Designing a minibinder against a bat SWIM-type domain-containing protein

The target is a SWIM-type domain-containing protein from Chiroptera: MADALAAVTLPTVVEELLNEMAAAVQESARIPDEHLLSLKFIFGSSAIQALDLVDQQSVTLISSPSGRQVYQVLGSSGKTYICLASCHYCSCPAFAFSVLRKSDSLLCKHLLAVYLSQVMRTCQQLSVSDKQLTEILMQKKQKA

The starting design is a 70-residue minibinder: NIPELFKELEKLIKEAEGSKFKNQAKYFKKRAKELRKIFEKTNDPKIEKLIAKILRLYIRLIKYFIELDQ

In silico complex, binder last:
């Protein structure tokens, strides 16, 4: 986990797709079928699972006065995971094994759900103190 | 120019099958076969345009995986 926290970038082609989707959602309040099919062909079942997480309002943006932001995602198992979208990171086991270690996926479903919630502008919002945000981050590290 | 996109993608898949990203290459190979079957059966220009877009996305992604292997 620690060494993989170095700056990891989202591939330009994925960023372009997400930007096209955001523009389309701004115009029509939904993701066009063309883009949904593109997500399915690129990410497989993870695309469907990520869309389900967004639809179930499982993605929460947590903000503090210092300007720090993290995403919390309630997984289908009931566990919560922390995503740092700015550094392309999720605390879930699939991110650690499939993305970082095996390099056979670009994203886990939780991180994809974060990016899709940004596209849809539908994530839950929670404001906390700087101390509370630190405790959330420290609690996840101790829980590992 | 969809036939040329298929040729380019198949060349890149073969290259990626020799890299540490061979599982991703196998996934793209399977999906490319499905796209080819759809392309051979369709007369609908909207479906052809979507196939071309997906093939260009695959080409860019597999080049990214090849670059990561280096």
């Amino acid at each position: 986990m620690a060494d993989a926290l170095a700056a990891v970038t989202l591939p330009t082609v994925v960023e372009e797709l997400l930007n096209e989707m955001a523009a389309a959602v701004q115009e029509s309040a939904r993701i066009p079928d063309e883009h949904l099919l593109s997500l399915k062909f690129i990410f497989g079942s993870s695309a469907i699972q990520a869309l389900d997480l967004v639809d179930q309002q499982s993605v929460t943006l947590i903000s503090s006065p210092s300007g720090r932001q993290v995403y919390q995602v309630l997984g289908s198992s009931g566990k919560t995971y922390i995503c740092l979208a700015s550094c392309h990171y999720c605390s879930c086991p699939a991110f650690a094994f499939s993305v970082l270690r095996k390099s056979d996926s670009l994203l886990c479903k939780h991180l994809l759900a974060v990016y899709l919630s940004q596209v849809m502008r539908t994530c839950q919002q929670l404001s906390v103190s700087d101390k509370q945000l630190t405790e959330i981050l420290m609690q996840k590290k101790q829980k590992a | 120019n969809i036939p040329e996109l298929f040729k380019e993608l198949e060349k890149l898949i073969k290259e990626a099958e020799g890299s540490k990203f061979k599982n991703q290459a196998k996934y793209f190979k399977k999906r490319a076969k499905e796209l080819r079957k759809i392309f051979e059966k369709t007369n609908d220009p909207k479906i052809e345009k979507l196939i071309a877009k997906i093939l260009r996305l695959y080409i860019r992604l597999i080049k990214y995986f090849i670059e990561l292997d280096q």

The target site combines helices and loops. It offers nonpolar side chains (Pro11, Val13, Leu37, Phe41, Ile42 and Leu106), acidic ones (Glu16, Glu20 and Glu34), and a polar stretch from Lys102 to Ser105. None of these binders has been made or assayed; all structures and outcomes are computed. Each variant is built on the current lead, the best design so far, and compared with it. The first lead is the starting design, which cannot be placed reliably on the target.

1. In the presence of N23G, predicted binding appears unaffected. The substitution removes an amide side chain from the binder's second helix and leaves glycine, which generally makes a helix more flexible. Neither version has a dependable placement, so no contacts can be compared, and the starting design remains the lead.

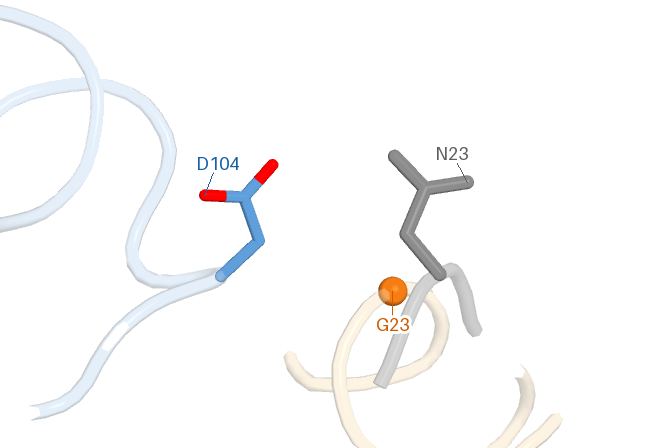
Binder substitution N23G, with the old side chain in gray, the new residue in orange and target Asp104 in blue. Dashes in these pictures mark polar contacts in a single prediction; the description keeps to bonds found in a majority of the models.

2. R31V with R60F probably brings a loss in predicted affinity. Arginines in the binder's second and third helices give way to nonpolar residues, and the binding geometry stays unresolved. Lost positive charge or valine's weak preference for helices could contribute, but the substitutions cannot be judged separately. Both are dropped.

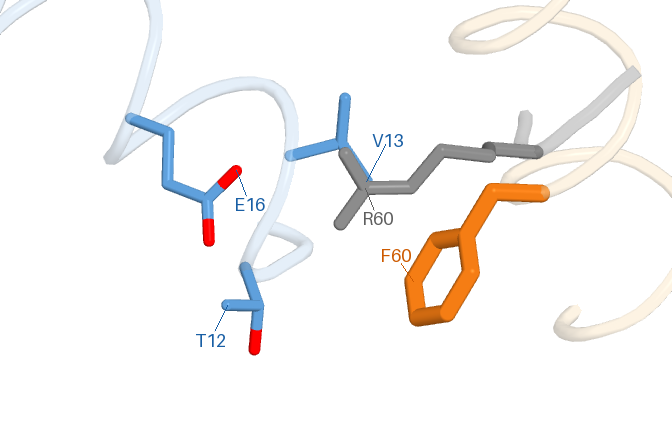
Binder substitution R60F with target Thr12, Val13 and Glu16.

3. The computed outcome of F65I for engagement of the target is a loss. An aromatic ring late in the binder's third helix becomes a smaller, branched side chain. There are no reliable contacts to explain the result, although it suggests that hydrophobic character alone is not enough here. The binder keeps Phe65.

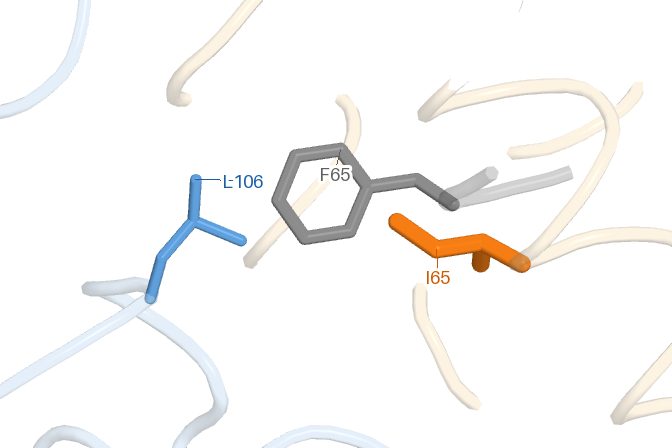
Binder substitution F65I with target Leu106.

4. With F21H, modelled binding appears essentially unchanged. This position, in the loop before the binder's second helix, retains a ring but becomes more polar. Since neither design settles convincingly on the target, the tie says little about what an interface would need here. The lead stays as it is.

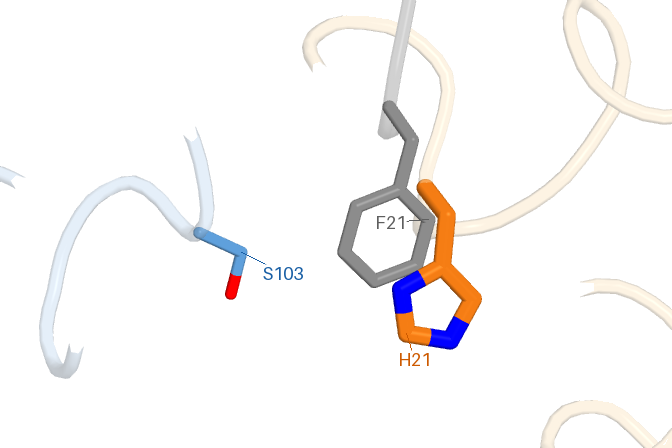
Binder substitution F21H with target Ser103.

5. For R31Q with I54F, the prediction is a probable loss in affinity. The binder's second helix loses a positive charge, while its third gains a bulky ring in place of isoleucine. The placement remains uncertain, so the cause cannot be traced, and neither substitution is kept.

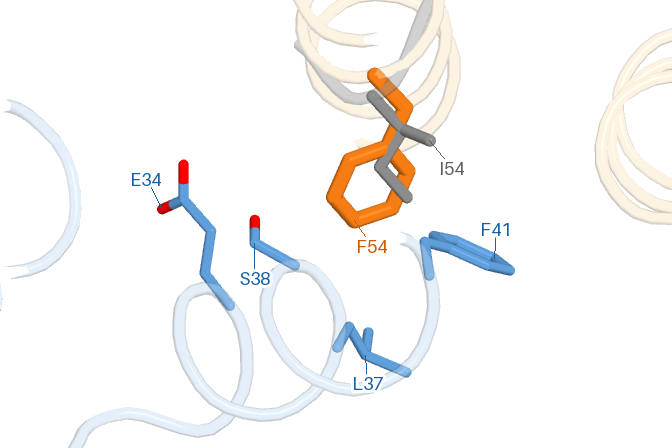
Binder substitution I54F with target Glu34, Leu37, Ser38 and Phe41.

6. The predicted outcome of N23G with Q24K is no real change, although this second-helix variant does adopt a defined position. Binder Gly23 grazes target Lys102, Ser103 and Asp104. Binder Lys24 hydrogen bonds with target Ser103, including a link between their backbones, bonds to the backbone of Ser105, and rests against Leu106. Because N23G alone gives no such placement, the lysine probably helps establish it. Plausible contacts do not guarantee a better design, however, and the lead is unchanged.

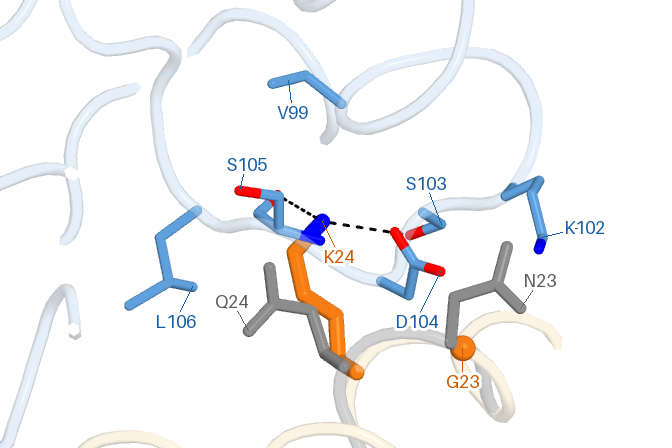
Binder substitutions Q24K and N23G, with the old binder overlaid on the new pose, beside target Val99 and Lys102 through Leu106.

7. In the presence of R60K and F65L, predicted binding appears diminished. Both third-helix substitutions are conservative, preserving charge at one position and hydrophobicity at the other. No trustworthy contacts are available, but the shape of the arginine or the phenylalanine may matter beyond its chemical class. The binder retains both original residues.

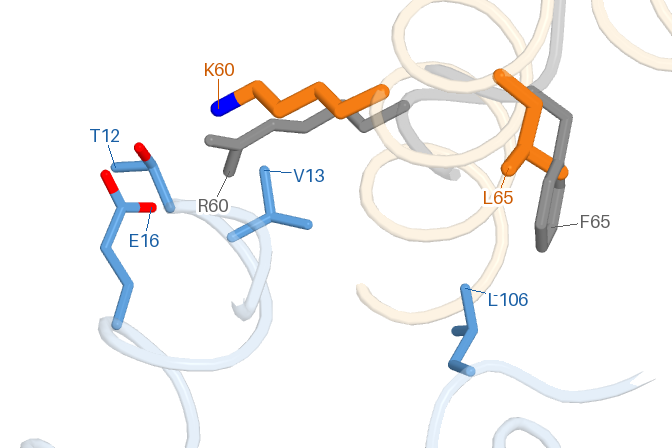
Binder substitutions R60K and F65L with target Thr12, Val13, Glu16 and Leu106.

8. Q24R with K53I probably lowers the modelled affinity. The pair adds a positive charge to the binder's second helix and replaces one in the third with a branched hydrocarbon. Without a credible arrangement of the complex, neither change can be singled out, and both are set aside.

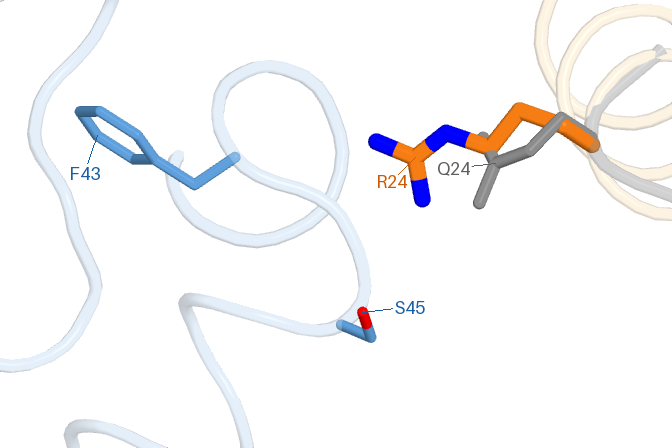
Binder substitution Q24R, with the old binder overlaid on the new pose, beside target Phe43 and Ser45.

9. The expected outcome of L50N is weaker engagement. A leucine in the binder's third helix becomes a polar residue that is less suited to helices. The cost could lie in lost nonpolar surface or in a less stable helix, and no reliable contacts distinguish the two. The binder keeps Leu50.

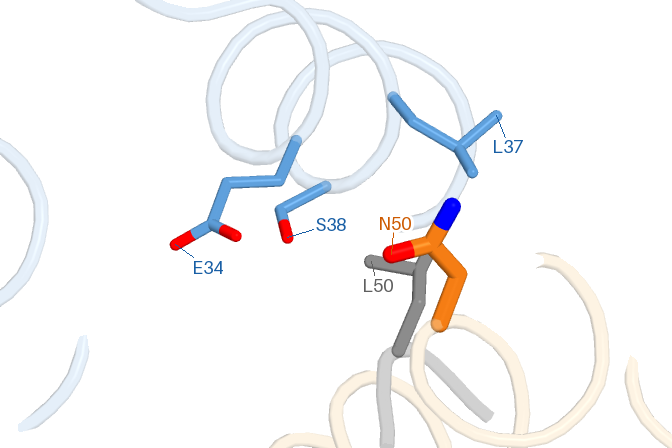
Binder substitution L50N with target Glu34, Leu37 and Ser38.

10. With F21L and I54L, computed binding appears reduced. The binder's loop loses an aromatic ring, and the third-helix side chain keeps its size but branches at a different carbon. Both positions stay hydrophobic, which hints at a shape requirement, though the complex is too uncertain to locate it. The starting design is still the lead.

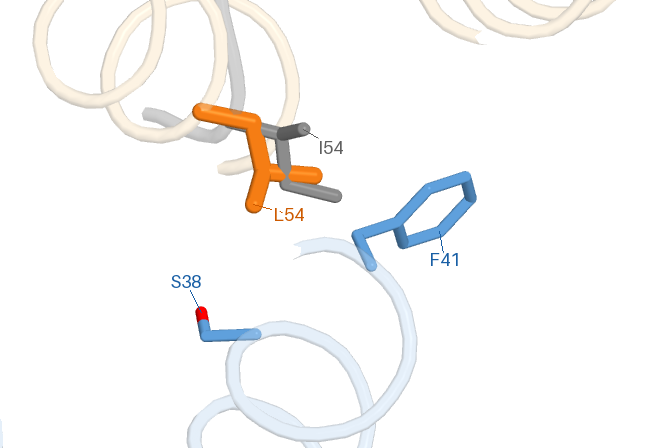
Binder substitution I54L with target Ser38 and Phe41.

11. For K20R with K53R, the prediction is a large gain in affinity. The binder now takes up a well-defined position. Its Arg53, in the third helix, forms a salt bridge with target Glu20 and a hydrogen bond to target His35. Its Arg20, in the loop, lightly brushes target Asp3, Ala7, Lys102 and Ser103. Arginine keeps lysine's charge but reaches farther and offers a broad group of hydrogen bond donors, which plausibly suits the target's carboxylate. Neither substitution is tried alone, so the credit belongs to the pair, and both enter the new lead.

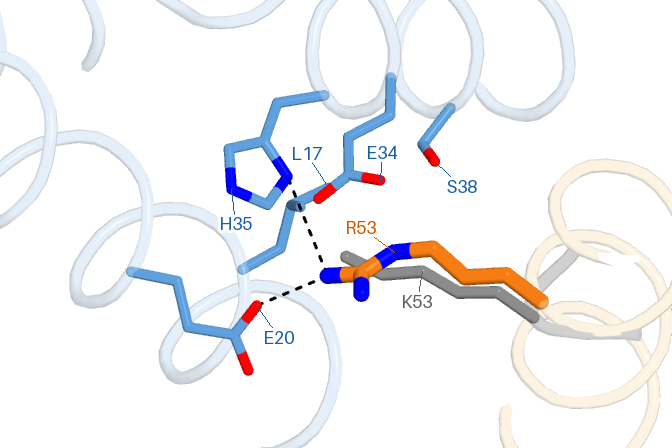
Binder substitution K53R with target Leu17, Glu20, Glu34, His35 and Ser38.

12. The modelled outcome of E34V with Y58F is a loss of engagement. In the binder's second helix, Val34 packs against target Phe41, which the original glutamate scarcely reaches, and binder Tyr27 gains contact with target Ile42. In the third helix, Phe58 preserves the tyrosine's packing with target Phe41 and Ile42 but loses its hydrogen bond to the Phe41 backbone. The added packing may fail to repay that bond, or valine may weaken its helix. Neither substitution is carried forward.

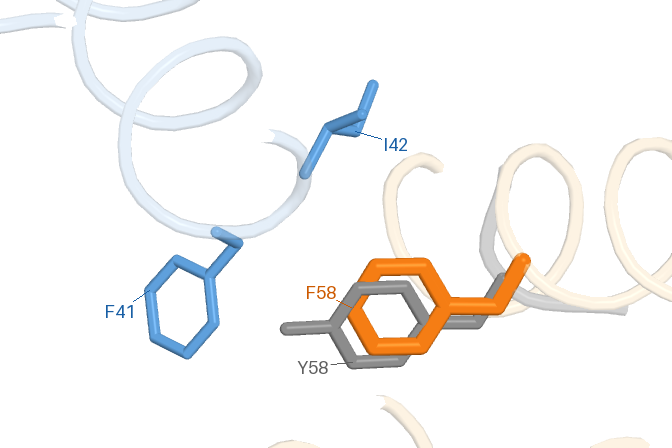
Binder substitution Y58F with target Phe41 and Ile42.

13. In the presence of Q24K, predicted binding appears greatly diminished. In the current lead, second-helix Gln24 skims the target loop from Ser103 to Leu106; with lysine, the binder no longer has a reliable placement. The same substitution is tolerated in variant 6, alongside Gly23 and without Arg20 and Arg53 in the binder, so its effect seems to depend on those surroundings. Gln24 stays.

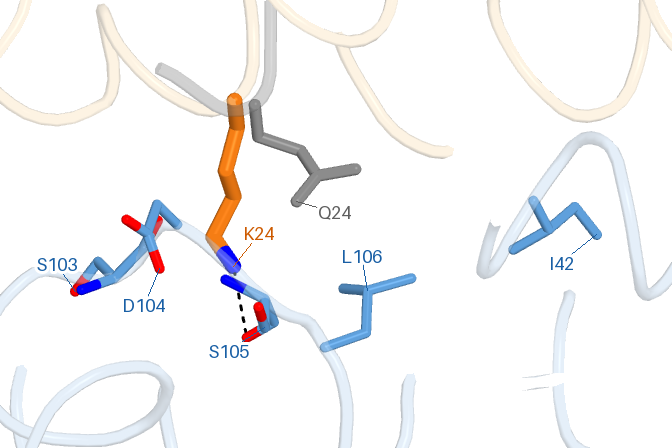
Binder substitution Q24K with target Ile42, Ser103, Asp104, Ser105 and Leu106.

14. R20E probably causes a large loss in computed affinity. Binder Arg20 makes only glancing contact with target Asp3, Ala7, Lys102 and Ser103, yet reversing this loop residue's charge leaves the complex undefined. Repulsion from target Asp3, or from the acidic site more broadly, is a reasonable inference. The lead keeps its arginine.

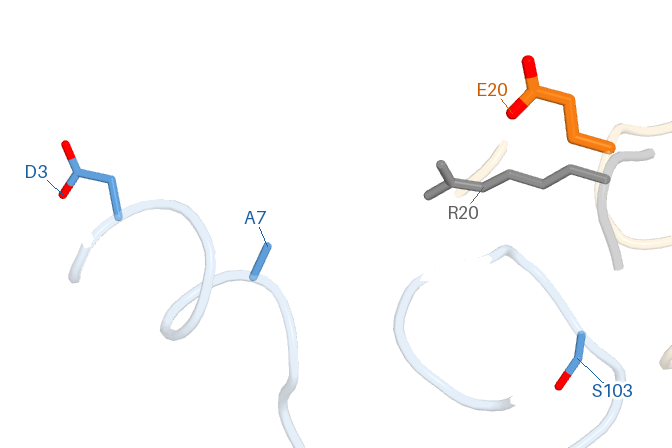
Binder substitution R20E with target Asp3, Ala7 and Ser103.

15. The predicted outcome of I54Q for engagement is a severe loss. Ile54, in the binder's third helix, lies against target Phe41, whereas the glutamine variant finds no convincing position. An amide is costly to bury without hydrogen bond partners, so this spot probably needs a nonpolar side chain. The lead is unchanged.

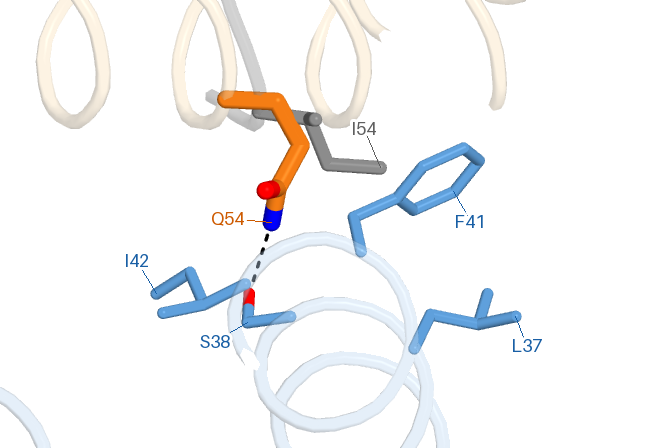
Binder substitution I54Q with target Leu37, Ser38, Phe41 and Ile42.

16. With F21Y and I54L, modelled binding appears sharply reduced. Binder Tyr21 still rests on target Ser103, and binder Leu54 meets target Ser38 as well as Phe41. Elsewhere, binder Tyr64 gains a hydrogen bond to the backbone of target Ala6, while binder Arg53 loses its bond to target His35. These modest shifts do not explain so large a loss. As in variant 10, I54L accompanies a change at binder position 21, so neither can be blamed alone. Both are discarded.

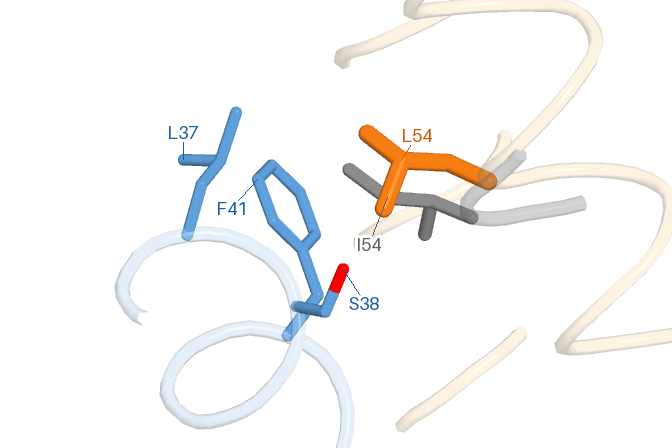
Binder substitution I54L with target Leu37, Ser38 and Phe41.

17. L57I probably gives a large gain in predicted affinity. In the binder's third helix, Leu57 only just reaches target Val13, Ser38 and Ile42, whereas Ile57 packs against Val13 and Ile42. Moving the branch closer to the backbone seems to fit this nonpolar surface better at the same volume. Binder Leu61 also trades contact with target Ile42 for Leu106. Binder Arg53 again loses its hydrogen bond to target His35, suggesting that this bond is dispensable. The variant becomes the lead.

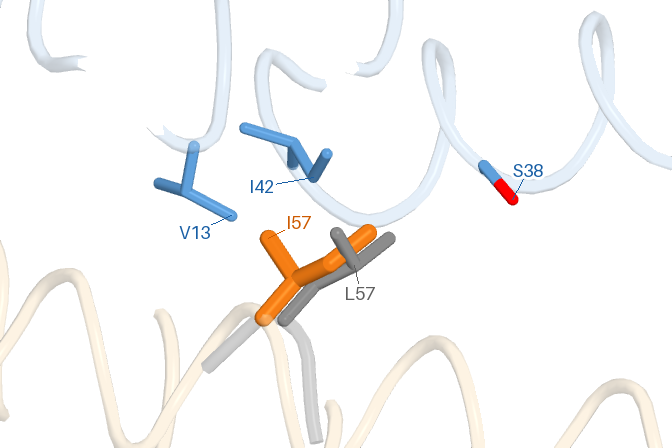
Binder substitution L57I with target Val13, Ser38 and Ile42.

The best design overall carries K20R, K53R and L57I, has a confidently modelled interface, and is predicted to bind far better than the starting design: NIPELFKELEKLIKEAEGSRFKNQAKYFKKRAKELRKIFEKTNDPKIEKLIARILRIYIRLIKYFIELDQ

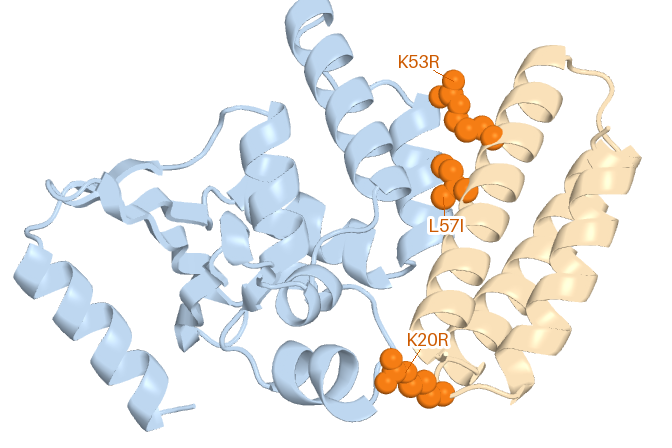
The final complex, with the target in pale blue, the binder in pale orange and the K20R, K53R and L57I side chains as orange spheres.

For this target, the predictions favor a closely fitted nonpolar face, supplied mainly by the binder's third helix. Binder Ile54, Ile57 and Tyr58 together cover target Phe41 and Ile42, with Tyr27, Arg31 and Leu35 of the second helix also gathering around Phe41. Binder Leu50 meets target Glu34 and Leu37. Farther along, binder Ile57, Leu61, Tyr64 and Phe65 share the surface formed by target Pro11, Val13 and Leu106. Shape counts as well as hydrophobicity, most clearly in the preference for isoleucine at binder position 57.

Around this face, the predictions favor positive charge and hydrogen bond donors. Binder Arg53 and Arg60 pair with target Glu20 and Glu16, respectively. Binder Tyr27, Tyr58 and Tyr64 hydrogen bond to the target backbone, while binder Phe21, Asn23 and Gln24 meet the target loop at Ser103 and Asp104. Many of these roles rest on modelled contacts alone.

The clearest things to avoid in the binder, by these predictions, are an acid in place of Arg20, polar amides at positions 50 and 54, isoleucine in place of Phe65, and Lys24 alongside Arg20, Asn23 and Arg53. Paired substitutions argue more tentatively for keeping Arg31, Arg60 and the hydroxyl of Tyr58.